# A nanobody against dynein light chain roadblock-type 1

Target sequence: MAEVEETLKRLQSQKGVQGIIVVNTEGIPIKSTMDNPTTTQYASLMHSFILKARSTVRDIDPQNDLTFLRIRSKKNEIMVAPDKDYFLIVIQNPTE

Starting nanobody, numbered sequentially along the chain: EVQLVESGGGLVQAGGSLRLSCVASGITVSDSVLAWYRQPPGNERDWVATILRRIIIYADSVKGRFTVSRDNAKNTLYLQMNSLEPEDTATYYCWDFWRDIWGQGTLVTVSS

Modelled complex:
Amino acid sequence: MAEVEETLKRLQSQKGVQGIIVVNTEGIPIKSTMDNPTTTQYASLMHSFILKARSTVRDIDPQNDLTFLRIRSKKNEIMVAPDKDYFLIVIQNPTE
Amino acid sequence: EVQLVESGGGLVQAGGSLRLSCVASGITVSDSVLAWYRQPPGNERDWVATILRRIIIYADSVKGRFTVSRDNAKNTLYLQMNSLEPEDTATYYCWDFWRDIWGQGTLVTVSS
């Protein structure tokens, strides 16, 4: 568990990273580098969005599965990497 | 069952190179958050590098000398170690962030 916390700190230290949130399959944030209101907002919204994205990929091709979601906006880029039991949400500066 | 198996360790002279492998089962290397750690004899485990998709970060002590890569077809994570120094002598482990699972390790000995 100490290694998990240190990994989040190291990733947070990368240039351009605004925040990192780990969310379980039910949408509950279990680790975050951001404040509680921001964490709750991202966790709830991205949980709903990633489930729909996953189902969309599977509906188009049932033998396919979502591995990665990236949303770029004017102020940031939200990366969601799903795993079996968790989602990793990384909020970062927009990339070129 | 998730398993990580390291290999490729051995005895090497200072200035030499060695490539370590971590073969994974039960997880997909390309979708995982993985790391290399090392434990020098008689010391605690030290972080070496972490990989998440295209993001790779290194400890300052190995930056520029070590390179992490993966082969998705073989479900294998690699650590290429160049310009080895005696201080790099350690048992090297791969680690899975999500499951908090370690491999059994592979010993690297760097002689001067």

All structures and outcomes here are computer predictions, and none has been confirmed by experiment.

## CDR3 and CDR2 at the target's helix

The first candidate changes the binder's Phe97 to Tyr and is predicted to bind worse. In CDR3, Phe97 rests against the target's Val4, Thr7, Leu8 and Val22, whereas the Tyr variant cannot be placed reliably. This largely nonpolar pocket probably accommodates a hydroxyl poorly.

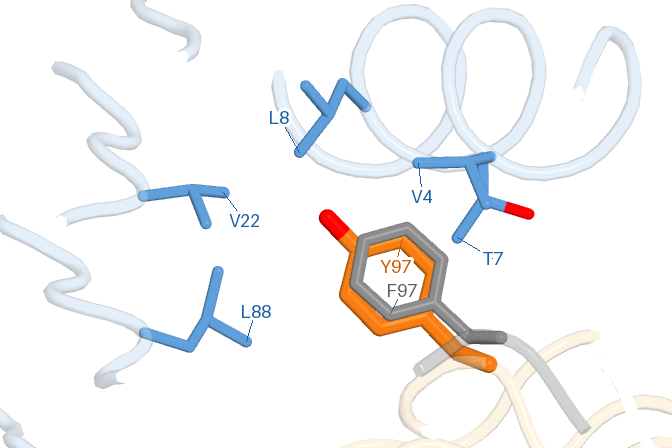
Phe97 to Tyr near target Val4, Thr7, Leu8, Val22 and Leu88, with the old side chain gray, the new one orange and target residues blue. These views use one predicted model apiece and draw its polar contacts as dashes; some don't hold up in repeat predictions, and the text doesn't count them.

Ile55 to Leu, in CDR2, is predicted to be harmless but no help. Leu turns a glancing contact with target Leu11 into real packing. However, binder Leu52 loses its own contact with Leu11, and binder Arg99 its salt bridge to Asp85, which may cancel the gain. Ile stays.

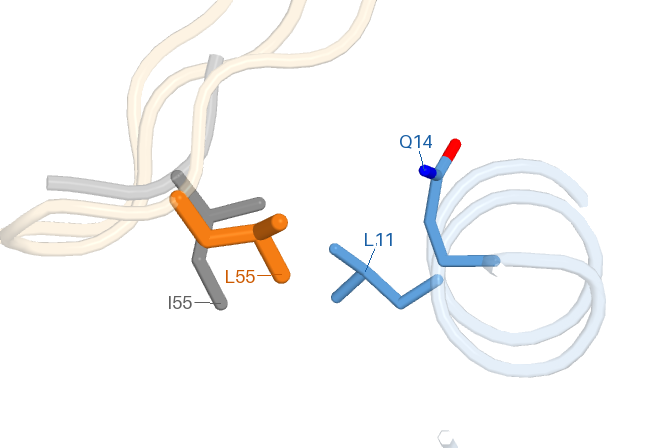
Ile55 to Leu beside target Leu11 and Gln14.

Phe97 to Ala with Asp100 to Phe underperforms in silico, and no dependable pose emerges. Ala is too short to fill Phe97's pocket. The other CDR3 edit removes a charge near target Glu3, but also Asp100's hydrogen bond to the Met1 backbone. Either edit could be responsible.

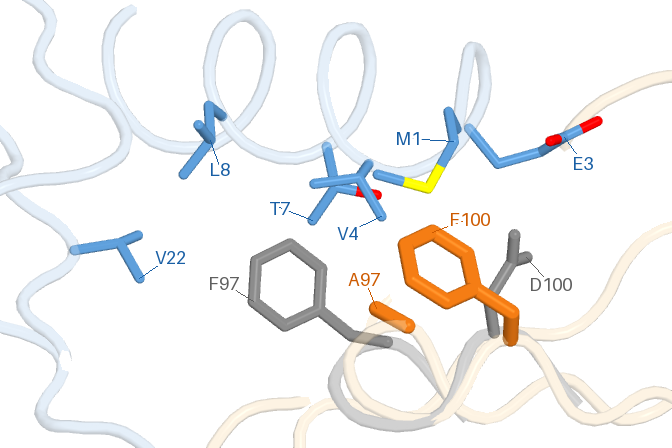
Phe97 to Ala and Asp100 to Phe, overlaid on the working design's pose near target Met1, Glu3, Val4, Thr7, Leu8 and Val22.

With Trp95 to Arg, the nanobody is far less likely to bind, by the model. This CDR3 ring lies across Glu3, Val4 and Thr7 of the target helix, and the variant finds no convincing pose. Arg could in principle pair with Glu3, but the broad aromatic face seems to matter more.

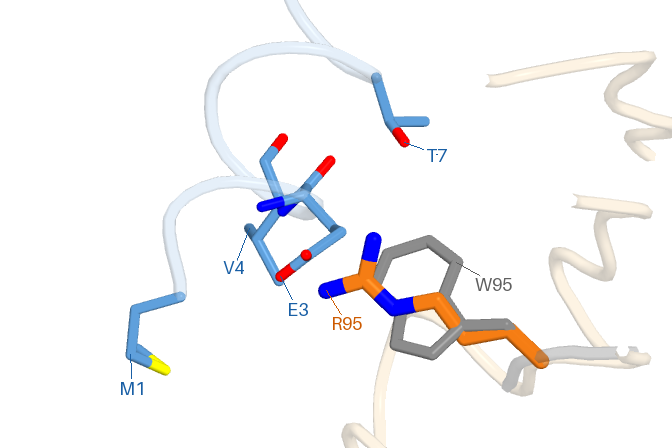
Trp95 to Arg, overlaid on the working design's pose near target Met1, Glu3, Val4 and Thr7.

## CDR1 and the target's loops

Asp31 to Ser is predicted to boost binding. Asp only brushes target Thr67, while Ser also grazes Ala81 and Pro82, and binder Leu52 picks up Met79. Removing a negative charge near target Asp83 may help the loop settle. This candidate becomes the working design.

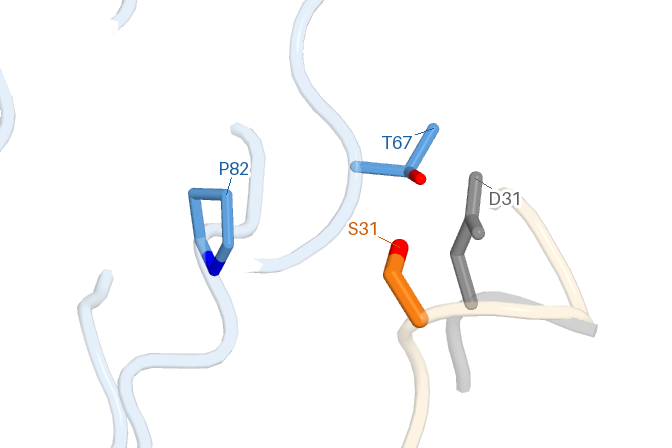
Asp31 to Ser beside target Thr67 and Pro82.

Predicted binding is about unchanged by Ser32 to Arg. Ser has no consistent partner, and Arg forms a salt bridge with target Asp83. The pairing may only just repay the cost of stripping water from the charges, and the edit is not kept.

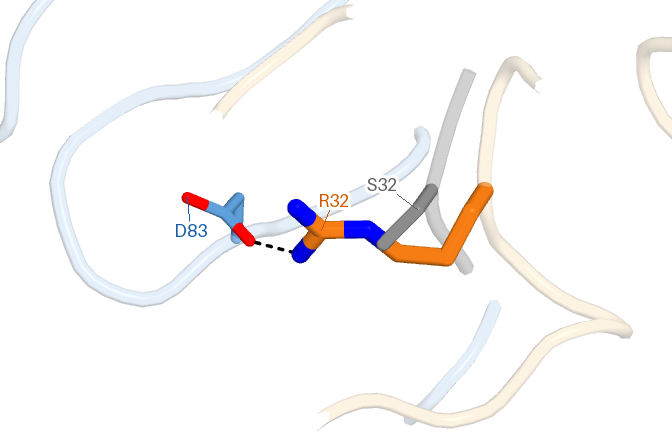
Ser32 to Arg beside target Asp83.

Gly26 to Asp also performs on a par with the working design in silico. Both residues merely skim target Lys84, so the opposite charges apparently never engage. Gly remains.

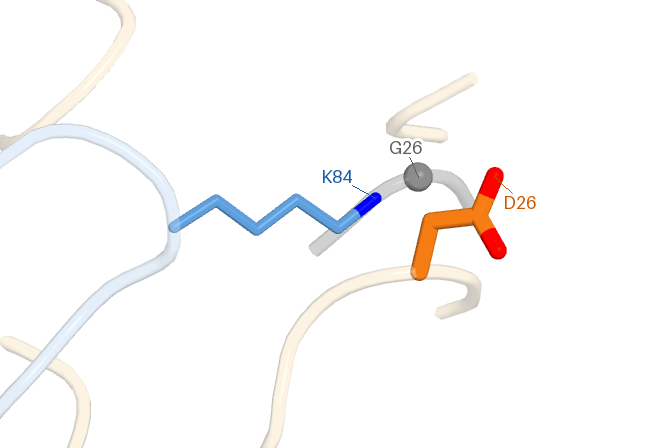
Gly26 to Asp near target Lys84.

## Around the target's strands and adjoining loop

Leu52 to His, in CDR2, is predicted to be very harmful. Leu sits against target Leu11, Met79 and Leu88, and with His the pose becomes uncertain. A rigid, polar ring is probably a poor fit among these greasy side chains.

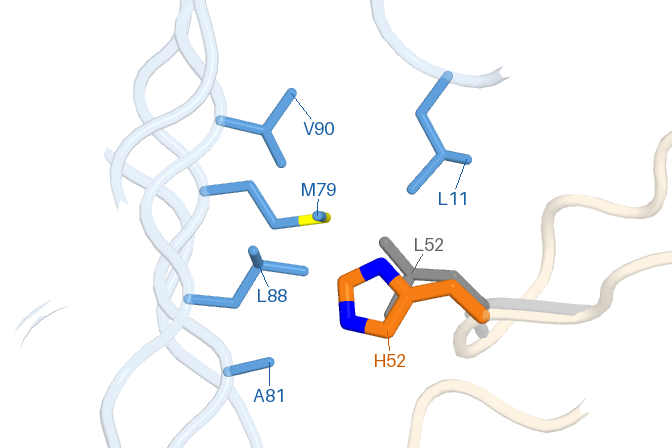
Leu52 to His, overlaid on the working design's pose near target Leu11, Met79, Ala81, Leu88 and Val90.

Changing Arg99 to Leu in CDR3 diminishes predicted binding. Arg forms salt bridges with target Asp83 and Asp85, while Leu makes no lasting contact. Unlike the charge added at position 32, this one appears to earn its place.

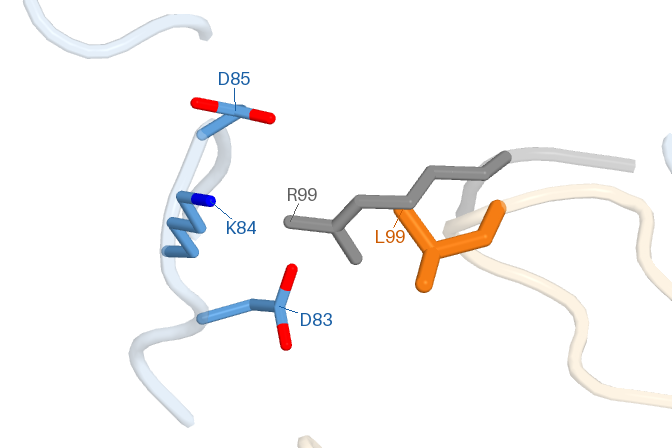
Arg99 to Leu near target Asp83, Lys84 and Asp85.

The candidate carrying Trp98 to Glu underperforms badly in silico. This CDR3 Trp nestles against target Asp83, Tyr86, Phe87 and Leu88, and the Glu variant has no trustworthy pose. Glu gives up the ring and would put a negative charge beside Asp83, both plausible reasons.

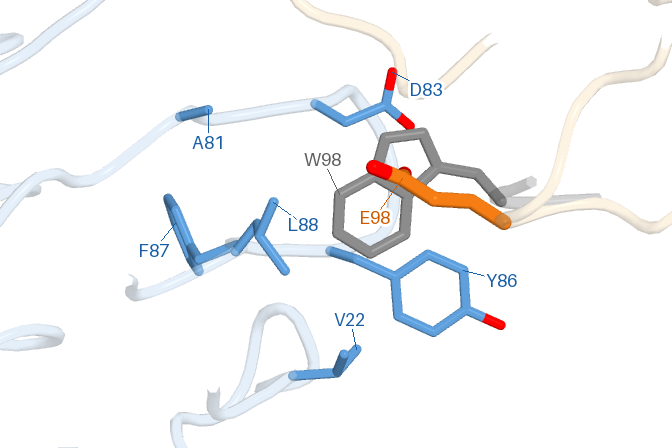
Trp98 to Glu, overlaid on the working design's pose near target Val22, Ala81, Asp83, Tyr86, Phe87 and Leu88.

Gly26 to Trp, back in CDR1, has no appreciable predicted effect. The faint contact with target Lys84 disappears, and the ring finds no regular partner. Position 26 seems too peripheral for charge or bulk to count, so Gly stays.

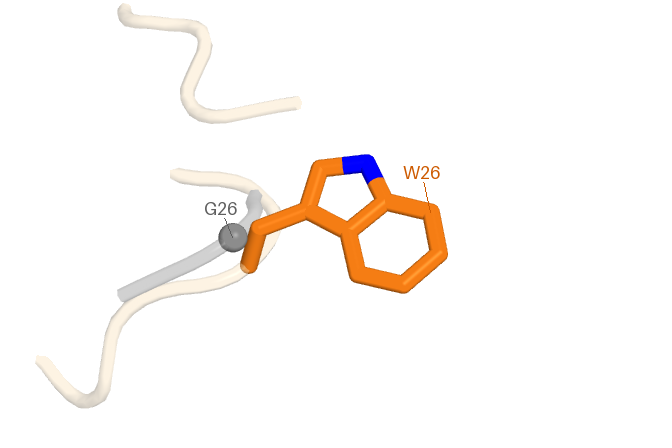
Gly26 to Trp, with no target residue close enough to be drawn.

With Trp98 to Phe, the nanobody is predicted to bind better. Phe keeps target Asp83, Tyr86 and Leu88 and reaches Val22, with Phe87 dropping out in this model. Binder Ser31 gains a hydrogen bond to the Pro82 backbone, and Asp100 now touches Val4. A smaller ring may let the neighboring loops seat more closely. The working design adopts Phe98.

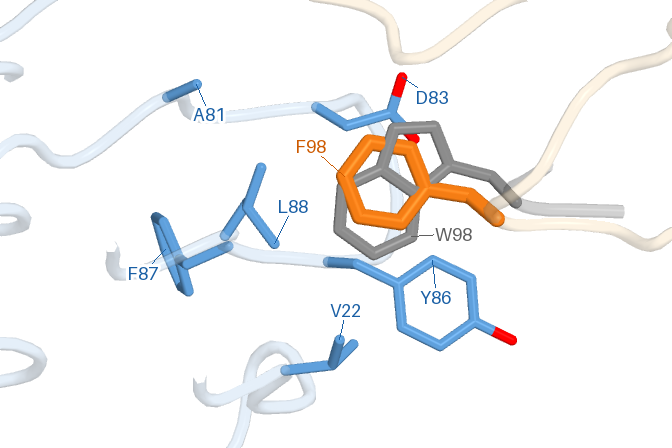
Trp98 to Phe among target Val22, Ala81, Asp83, Tyr86, Phe87 and Leu88.

## CDR2 and CDR3 across the strands and helix

Arg53 to Gly together with Arg54 to Ile outperforms the working design in silico. Both arginines lie near the like-charged target Arg70, and Arg53 leans on Phe68. Afterward, Ile54 takes over the packing against Phe68, which Gly53 hardly reaches. Binder Ser30 and Ser31 settle onto Thr67, and Ser31 trades its hydrogen bond to Pro82 for packing. Relieving repulsion while keeping Phe68 covered is a likely explanation, though the edits cannot be credited separately. Both are carried forward.

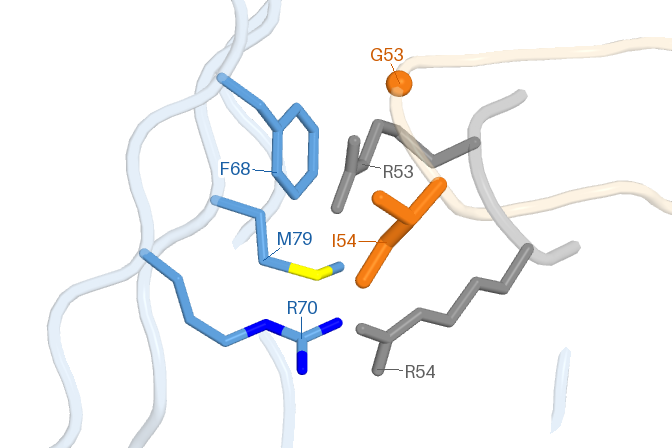
Arg53 to Gly and Arg54 to Ile near target Phe68, Arg70 and Met79.

Combining Ile57 to Met with Phe97 to Leu is predicted to diminish binding sharply. Met, in CDR2, keeps Ile's contacts with target Arg10 and Gln14 and adds Leu11. Leu97 holds Val4 and Thr7 but loses Leu8 and Val22. In CDR1, binder Val33 leaves Leu88, and Ser31 loses its backbone hydrogen bond with Asp83, though it regains one to Pro82. An underfilled pocket at 97 is a reasonable suspect, but Met57 may contribute.

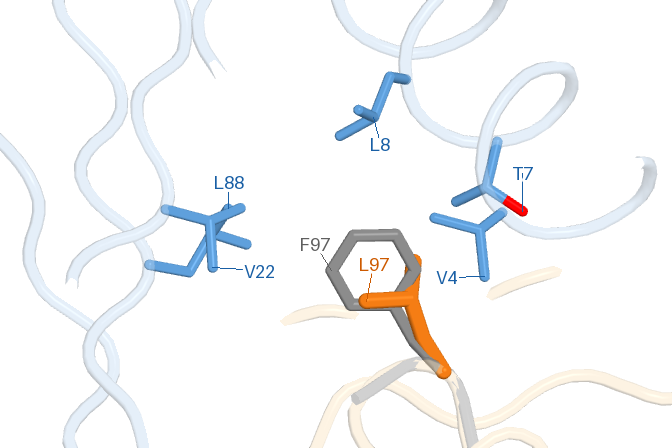
Phe97 to Leu near target Val4, Thr7, Leu8, Val22 and Leu88.

Ile54 to Met with Trp95 to Tyr leaves the nanobody much less likely to bind, by the model, and without a credible pose. Ile54 covers target Phe68, and Trp95 covers Glu3, Val4 and Thr7. Met is more flexible and Tyr offers a smaller face, so either site could be loosened. Trp95's importance would fit the Arg result, but this pair does not isolate it.

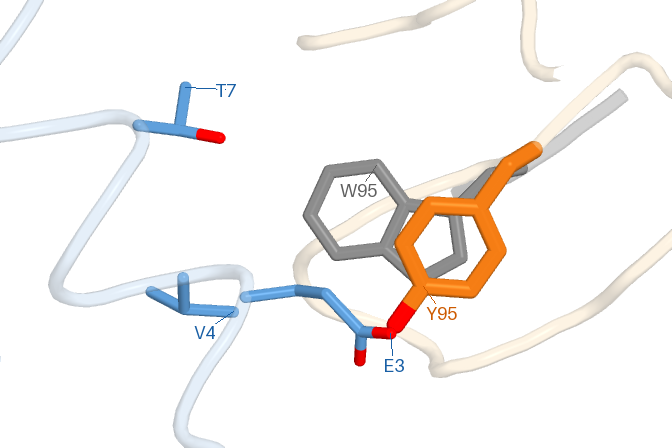
Trp95 to Tyr beside target Glu3, Val4 and Thr7.

Phe97 to Tyr, now made on the current working design, is again predicted to be harmful. This time there is a pose to inspect: Tyr keeps target Val4, Thr7 and Leu8 but meets Leu88 instead of Val22. Binder Leu52 loses Phe68, and Phe98 loses Phe87, both contacts present in the working design. The hydroxyl seems to shift the ring and unsettle nearby packing.

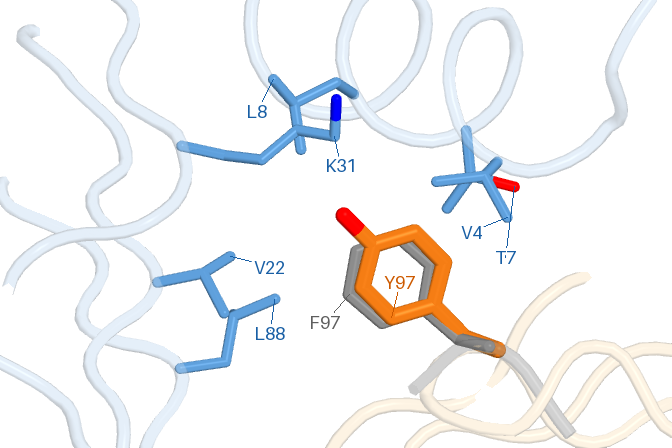
Phe97 to Tyr near target Val4, Thr7, Leu8, Val22, Lys31 and Leu88.

Ile57 to Phe is predicted to bind far worse. The ring keeps target Gln14 and exchanges Arg10 for Leu11. Binder Tyr37, Trp47 and Thr50 gain contacts with Thr7, Gln14 and Leu11, respectively. Meanwhile Ser30 leaves Thr67, and Ser31 loses Pro82 and its backbone hydrogen bond with Asp83. The extra bulk may tilt the nanobody toward the helix at CDR1's expense.

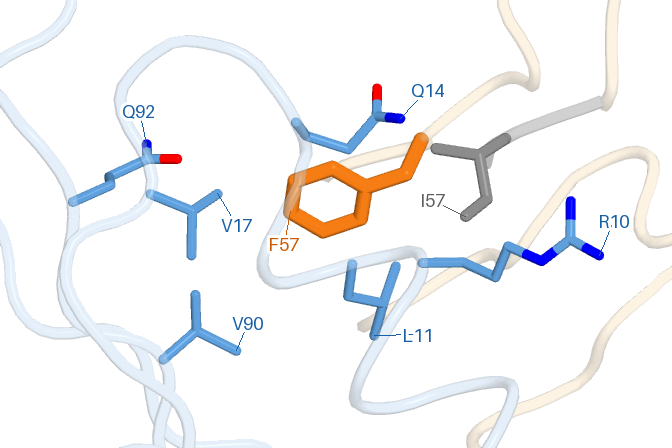
Ile57 to Phe near target Arg10, Leu11, Gln14, Val17, Val90 and Gln92.

Leu52 to Ala is predicted to be helpful. Leu touches target Leu11, Phe68 and Leu88, while Ala retains only Leu11, and binder Ile55 now reaches Val90. The lost contacts do not explain the gain, but a small nonpolar residue may let CDR2 sit closer, which would also fit the poor result with His. Ala52 joins the working design.

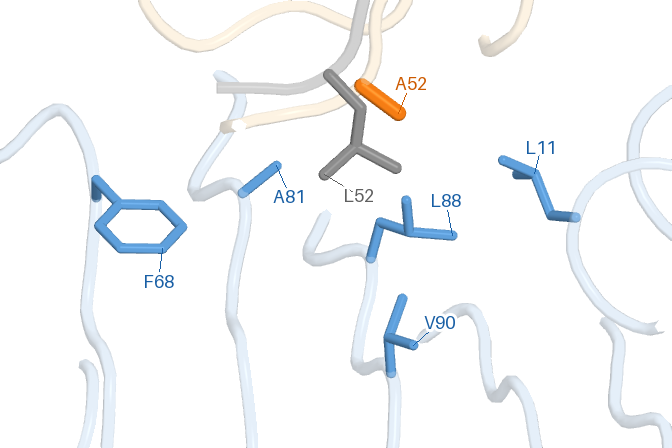
Leu52 to Ala near target Leu11, Phe68, Ala81, Leu88 and Val90.

## The full interface

The best design overall carries Asp31 to Ser, Leu52 to Ala, Arg53 to Gly, Arg54 to Ile and Trp98 to Phe. It is predicted to bind far better than the starting nanobody, with a confidently modeled interface.

Final sequence: EVQLVESGGGLVQAGGSLRLSCVASGITVSSSVLAWYRQPPGNERDWVATIAGIIIIYADSVKGRFTVSRDNAKNTLYLQMNSLEPEDTATYYCWDFFRDIWGQGTLVTVSS

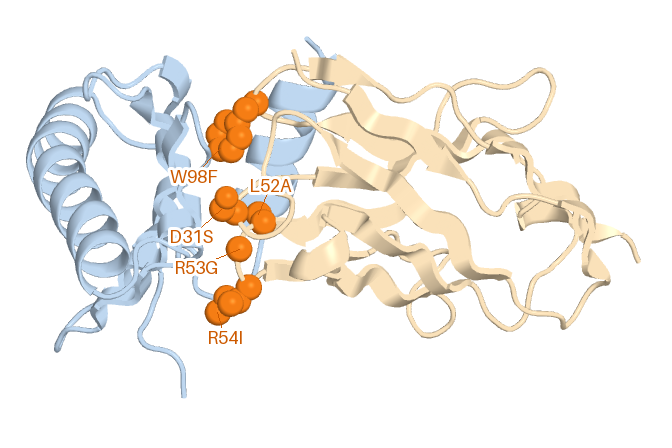
The final complex, with the target pale blue, the binder pale orange and side chains that differ from the start as orange spheres.

## What this target wants

The predictions favor an aromatic CDR3 spanning the target's helix and strands. Binder Trp95 supplies a broad face for Glu3, Val4 and Thr7, and Phe97 fills the pocket formed by Val4, Thr7, Leu8 and Val22. At 98, Phe is preferred to Trp against Val22 and Tyr86 to Leu88. Beside these rings, Arg99 provides a positive charge for Asp83 and Asp85.

In CDR2, the model prefers modest, uncharged side chains: Ala52 by target Leu11, the Gly53 and Ile54 pair by Phe68, and Ile57 against Arg10 and Gln14. In CDR1, it favors a small, neutral Ser31 against Thr67 and Pro82, with its backbone bonded to Asp83.

The predictions argue against Arg at 95, Tyr at 97, Glu at 98, Leu at 99, and His or Phe at 52 and 57, respectively. Positive charge near target Arg70 is probably best avoided too. The edits tried at 26, 32 and 55 bring no predicted gain, even where they add a contact.